Client: An arginine on one of the helices of my target, the ribonuclease P protein component, sits among several side chains of my nanobody. Here are both sequences, numbered straight along each chain rather than by an antibody scheme.

Target: MRRSLTKSERLGKLSDIKRTFASGKRFSAPGAKLVFKTNELEYSRFMVTLVRNYGNSIQRNRAKRIGKEVFRLNKHRIKPGFDIVMVFFPNEDNYLPRETQMLKLLKKAGLYSSGGTQD

Starting nanobody: EVKLVESGGGLVQPGGSLRLSCAASGSTFGLSIMGWYRQTPGKQRDLVADILYDGLTFYGDSVKGRFTISRDNTKNTVYLQMNSLKPEDTAVYYCYGGIPGRGDYWGQGTQVTVSS

The two are predicted to dock like this:
Amino acid sequence: MRRSLTKSERLGKLSDIKRTFASGKRFSAPGAKLVFKTNELEYSRFMVTLVRNYGNSIQRNRAKRIGKEVFRLNKHRIKPGFDIVMVFFPNEDNYLPRETQMLKLLKKAGLYSSGGTQD
Amino acid sequence: EVKLVESGGGLVQPGGSLRLSCAASGSTFGLSIMGWYRQTPGKQRDLVADILYDGLTFYGDSVKGRFTISRDNTKNTVYLQMNSLKPEDTAVYYCYGGIPGRGDYWGQGTQVTVSS
């Protein structure tokens, strides 16, 4: 199994992004918001975006890289068939806190596949 | 760079148990996810199990309930306890480690053979 995100797994087409925001389900937590909608594909597509006043270009690029990397390393935990947008607010610029935040939101949204538990 | 070294493979009878270990060394700062894949000749590597830094686990369907993954973050070591082994579990088991933004790292593999 590959852990890389393919180009097709990125949510990039403007019409799809607009459709997701227009009618998608929403969940919020301090520092982030999740918006998602079914996409009728056999796989999910992912996007990270930031609020307008997030920070300078260096801070914005770092935040996007972190969010994309969280998706890449955890995509097998995420249910297929959804267009998924993660919106970051200024709060955290480190991988582990953002991973915890994003996975918690995905779990609240019912998009998180159950993994095994310890015996 | 990161080095992953597996140990604990071998030959075992059906129904038996083995415990695999994998220690990460080198530039391990940021090591987030660790886990195990397995491969039989002519097939692609399949995810057996992985574990996040905070202990959250994931298991492949064929091993769920029989295998247990754990990690010791102070030693950068991941373990796979394999119980109720079946001939179908025969494979080369590879340790995996992921560092966000730097890449994916693989061990050299250890053979597990389940045979009467």

Consultant: That is the target's Arg77, which pairs with the binder's Asp50 and is flanked by its Leu52 and Phe58. The structures here are models, so every effect on binding is a prediction.

Client: Each step alters the best design so far, the incumbent. Does Ser32→His + Thr57→Pro + Tyr59→Val make it bind better?

Consultant: Yes, predicted binding goes up sharply, making this the incumbent. In CDR1, His32 trades serine's contact with target Tyr95 for Leu96 and a hydrogen bond to Glu99. In CDR2, where threonine only grazed the target, Pro57 makes a backbone hydrogen bond to Arg77. It also meets Gln118 in the target's tail, as does Val59, whose predecessor touched Gly116. Any of these could drive the gain.

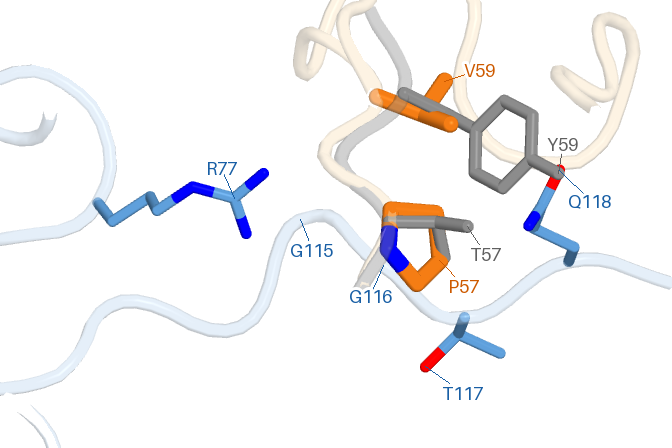
Thr57→Pro and Tyr59→Val near target Arg77 and Gln118, with old side chains gray, new ones orange and target residues blue. Here and below, any dashes link polar atoms that lie close in one sampled model; the text goes by what most predictions agree on, which may be fewer bonds.

Client: What happens to affinity with Asp50→Pro + Pro100→Ala + Gly101→Tyr?

Consultant: Predicted affinity falls steeply, with no reliable bound arrangement. Proline cannot reproduce Asp50's salt bridges to target Arg3 and Arg77 or its hydrogen bond to His76. In CDR3, alanine offers Leu73 and Tyr95 less surface, and tyrosine may strain Gly101's backbone bond to Glu69.

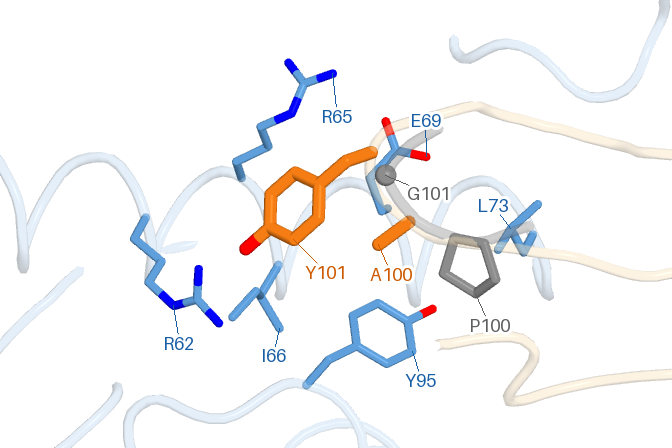
Pro100→Ala and Gly101→Tyr near target Glu69, Leu73 and Tyr95.

Client: Could Ile51→Gln + Val59→Leu weaken the interaction?

Consultant: Yes, it likely weakens it greatly, and the binder's placement becomes uncertain. Ile51 only brushes target Arg77, while Val59 rests against Gln118. These modest contacts don't explain so large a loss.

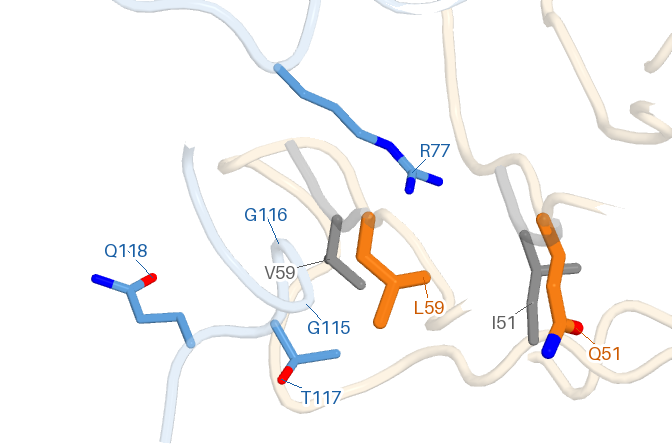
Val59→Leu and Ile51→Gln near target Arg77 and Gln118.

Client: Does Asp50→Glu + Phe58→Asn + Tyr96→Gln make it stickier?

Consultant: No, it is predicted to be far less sticky, with no trustworthy complex. Glutamate keeps the charge, but two aromatic rings go: Phe58 against target His76, Arg77 and Gly115, and Tyr96 against Arg3. Rings lie well along arginine's flat charged group, which smaller amides probably cover poorly.

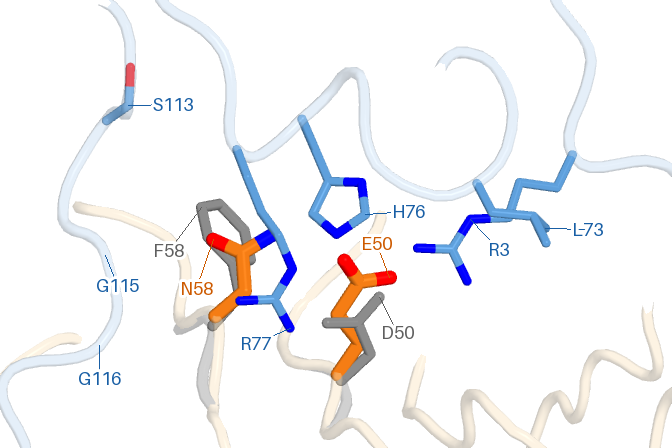
Phe58→Asn and Asp50→Glu overlaid on the earlier pose, near target Arg3, His76 and Arg77.

Client: With His32→Leu + Asp50→Phe + Leu56→Tyr, does it become less sticky?

Consultant: Yes, much less in the prediction, which cannot place it convincingly. Leucine cannot make His32's hydrogen bond to target Glu99, phenylalanine removes the charge facing both arginines, and tyrosine adds bulk where Leu56 meets Arg77. I suspect the lost charge, though it is not isolated.

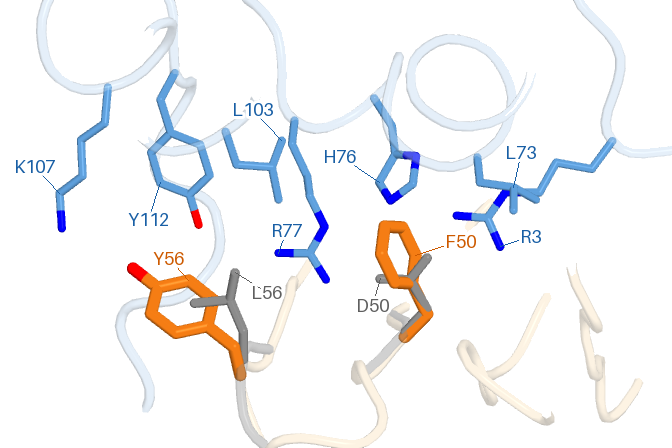
Asp50→Phe and Leu56→Tyr overlaid on the earlier pose, near target Arg3, Arg77 and Tyr112.

Client: How does Ile33→Pro + Asp50→Glu + Pro57→Val alter recognition?

Consultant: Predicted recognition improves, and this becomes the incumbent. Glu50 keeps both salt bridges and the bond to target His76, so a longer acid fits. Val57 retains the backbone bond to Arg77 and the Gln118 contact. Pro33 gives up isoleucine's contact with Leu73 and just skims Arg3. These contacts leave the gain unexplained.

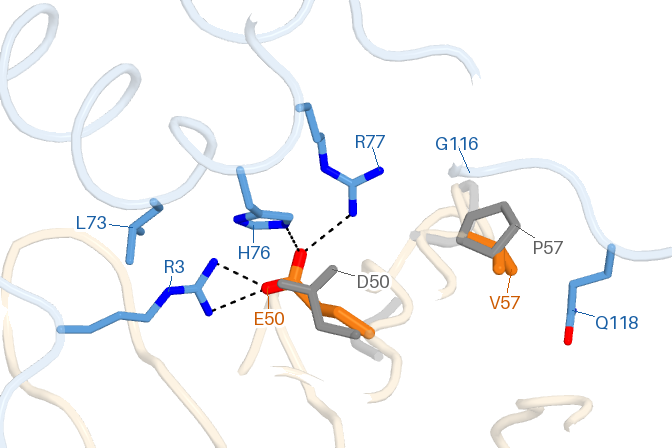
Asp50→Glu and Pro57→Val near target Arg3, Arg77 and Gln118.

Client: Does Leu52→Phe + Asp104→Glu improve binding?

Consultant: No, modelled binding is far worse, with no dependable fit. Leu52 lies against target Arg77, while Asp104 in CDR3 bridges to Arg72 and bonds to Arg3's backbone. Both replacements keep the chemistry but grow, so size may matter at either site.

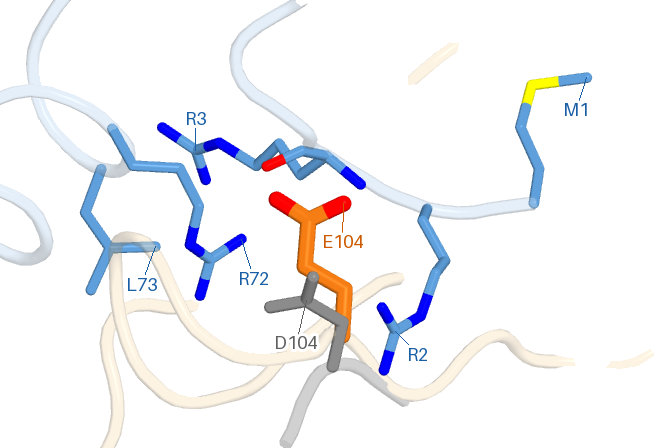
Asp104→Glu overlaid on the earlier pose, near target Arg3 and Arg72.

Client: What happens to affinity with Leu52→Lys + Pro100→Val + Asp104→Thr?

Consultant: Predicted affinity plunges, and no clear complex emerges. Lysine brings positive charge beside target Arg77, threonine cannot form the salt bridge to Arg72, and valine replaces the rigid ring against Leu73 and Tyr95.

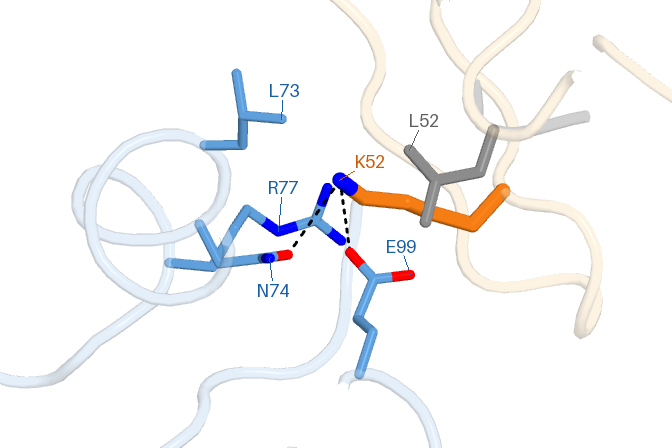
Leu52→Lys near target Arg77 and Glu99.

Client: Could Leu52→Asp + Phe58→Thr weaken the interaction?

Consultant: Yes, it likely weakens it severely, leaving the docking unresolved. An acid near target Arg77 sounds attractive, but both changes strip nonpolar surface from around that arginine, which may matter more than added charge.

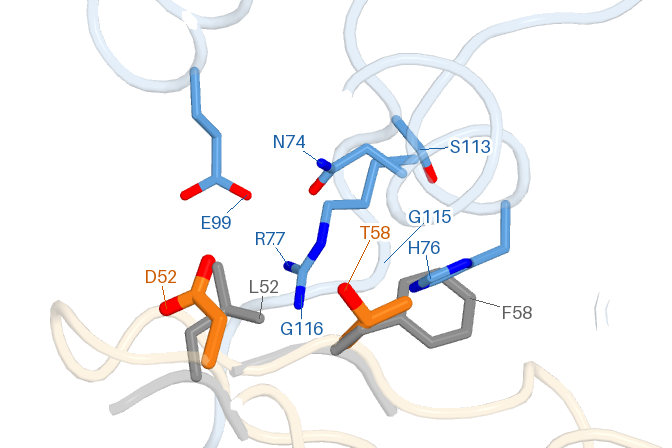
Phe58→Thr and Leu52→Asp overlaid on the earlier pose, near target His76 and Arg77.

Client: Does Glu50→Trp + Ile99→Val + Gly101→Tyr make it stickier?

Consultant: No, far less sticky by prediction, with no credible placement. Tryptophan puts a large neutral ring where the acid joins target Arg3 and Arg77. Ile99 hardly reaches Glu69, but Gly101 bonds to it and may need glycine's flexibility.

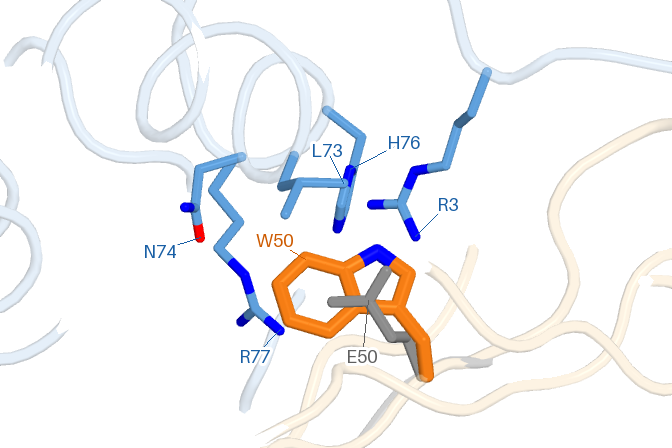
Glu50→Trp overlaid on the earlier pose, near target Arg3, His76 and Arg77.

Client: With Val57→Ile + Phe58→Leu + Gly101→Ser, is it less sticky?

Consultant: Yes, the predicted loss is large and the arrangement doubtful. Isoleucine adds bulk by target Gln118, leucine lacks the flat face Phe58 offers His76 and Arg77, and even serine could restrict the backbone near Glu69.

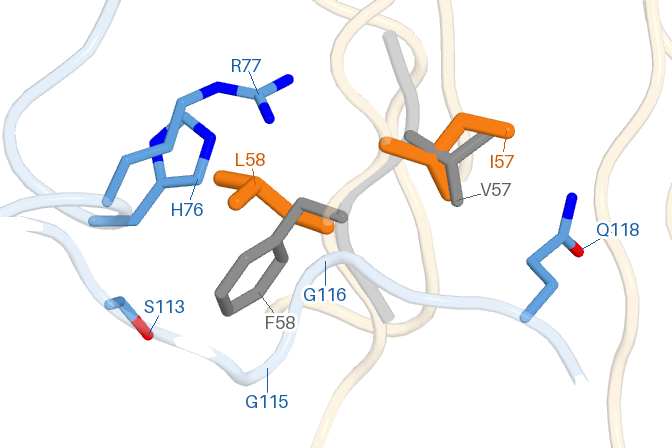
Phe58→Leu and Val57→Ile overlaid on the earlier pose, near target His76, Arg77 and Gln118.

Client: How does Phe58→Ser + Tyr96→Asp + Asp104→Trp alter recognition?

Consultant: Predicted recognition worsens drastically, without a settled fit. The ring against target Arg77 goes, as does the acid facing Arg72. Tyr96 both touches and hydrogen-bonds to Arg3 in the incumbent, and a short aspartate may not reach it.

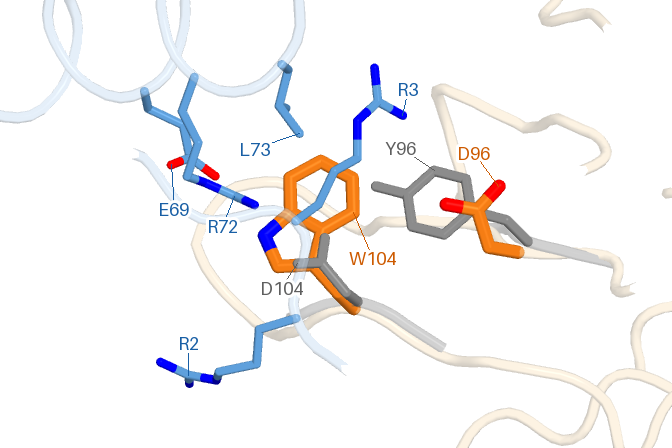
Asp104→Trp and Tyr96→Asp overlaid on the earlier pose, near target Arg3 and Arg72.

Client: Does Val57→Trp + Phe58→Asn improve binding?

Consultant: No, predicted binding is much worse, and the geometry unreliable. Tryptophan may crowd valine's place by target Gln118, while asparagine again removes the ring covering His76 and Arg77.

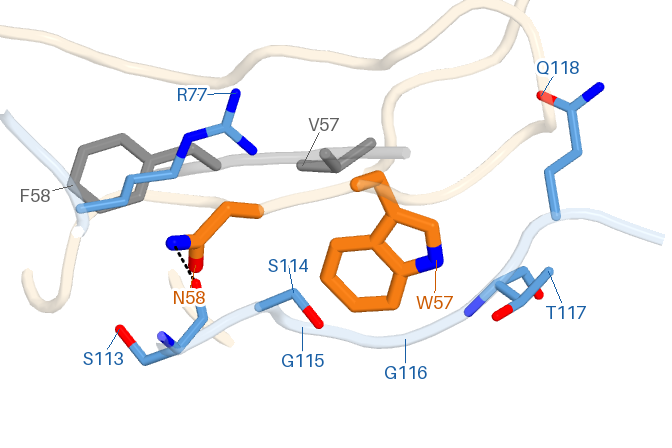
Val57→Trp and Phe58→Asn near target Arg77, Gly115 and Gln118.

Client: What happens to affinity with Val57→Arg + Tyr96→Thr + Gly101→Phe?

Consultant: Expected affinity drops heavily, with no convincing complex. Arginine could repel target Arg77 where Val57's backbone bonds to it. Threonine shortens the reach toward Arg3, and phenylalanine burdens the glycine position by Glu69.

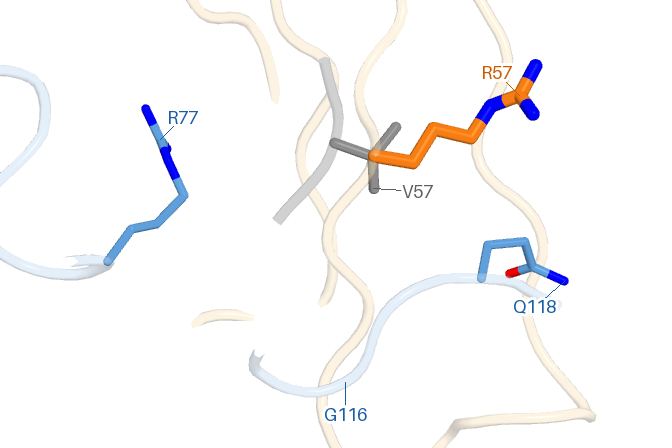
Val57→Arg near target Arg77, Gly116 and Gln118.

Client: Could Leu56→Pro + Val57→Ile + Phe58→Tyr weaken the interaction?

Consultant: Yes, it likely weakens it greatly, and the modelled binder shifts. Tyr58 still covers target His76 and Arg77, but Pro56 loses leucine's Arg77 contact and Ile57 loses the backbone bond there. Position 57 and the framework's Thr68 and Ile69 all let go of Gln118. Proline may distort this stretch, though the changes cannot be separated.

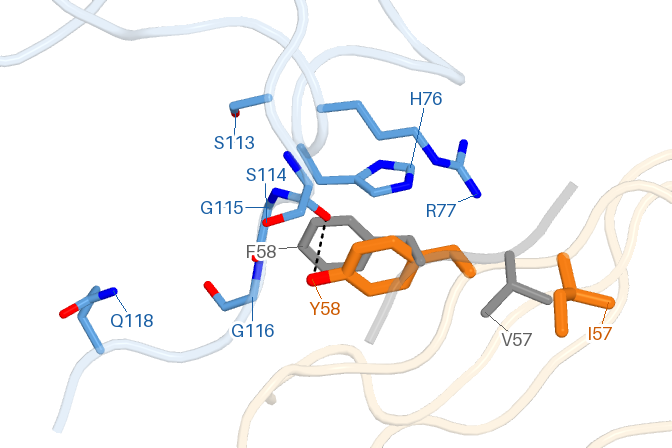
Phe58→Tyr and Val57→Ile near target His76, Arg77 and Gln118.

Client: Does His32→Trp + Tyr96→Asp make it stickier?

Consultant: No, it is computed to be far less sticky, with its position unclear. Tryptophan may be too bulky for histidine's spot by target Leu96 and Glu99, and aspartate again removes the ring against Arg3.

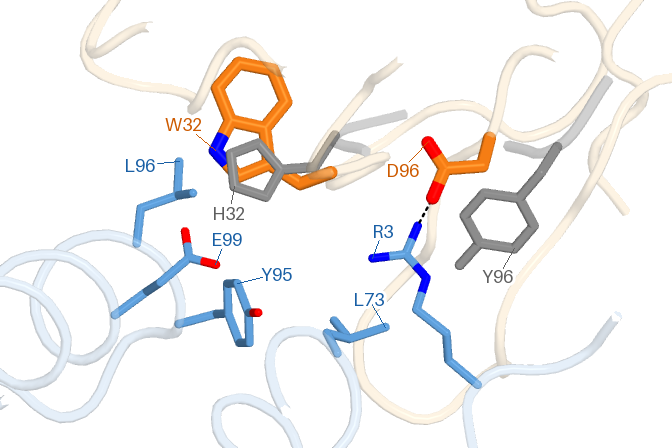
His32→Trp and Tyr96→Asp near target Arg3, Leu96 and Glu99.

Client: With His32→Ala + Glu50→Asp, is it less sticky?

Consultant: No, it is predicted to be stickier and becomes the incumbent. Asp50 keeps both salt bridges and the bond to target His76. Ala32 only grazes Tyr95 and Leu96, so histidine's bond to Glu99 is dispensable here. The binder's Pro33 now meets Leu73, Leu52 meets Glu99 and Tyr53 meets Leu96. The smaller side chains may let the loops settle closer.

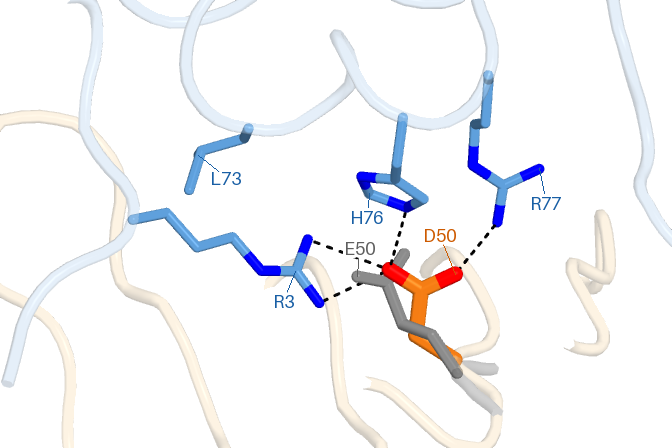
Glu50→Asp near target Arg3, His76 and Arg77.

Client: Which design is best overall?

Consultant: That last one, predicted to bind far better than the start, with a confidently modelled interface. It carries Ser32→Ala + Ile33→Pro + Thr57→Val + Tyr59→Val.

Final nanobody: EVKLVESGGGLVQPGGSLRLSCAASGSTFGLAPMGWYRQTPGKQRDLVADILYDGLVFVGDSVKGRFTISRDNTKNTVYLQMNSLKPEDTAVYYCYGGIPGRGDYWGQGTQVTVSS

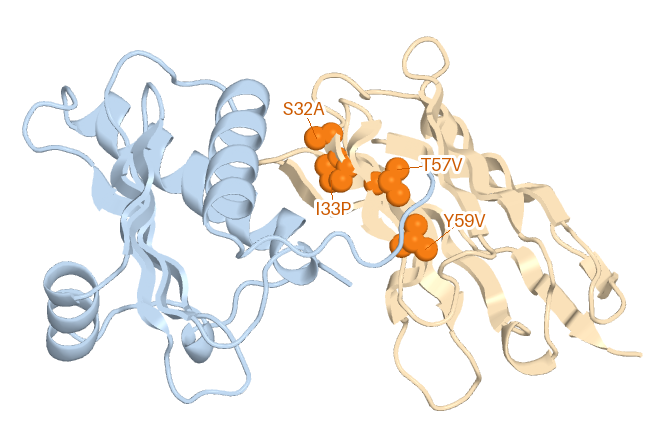
The final complex, with the target pale blue, the binder pale orange and side chains that differ from the start as orange spheres.

Client: So what does this target want?

Consultant: The predictions favor acids and flat rings against its arginines. On the binder, that means Asp or Glu at 50 for target Arg3 and Arg77, Asp104 for Arg72, Tyr96 against Arg3, and Phe58 with Leu52 around Arg77. They favor Pro100 against Leu73 and Tyr95, Gly101 by Glu69, and a small residue at 32. Compact valines at 57 and 59 accompany backbone bonds to Arg77 and the target's tail.

They disfavor losing those acids or rings, adding positive charge beside Arg77, and putting bulk at 57 or 101. Since every step combines changes, each single-position preference remains an inference.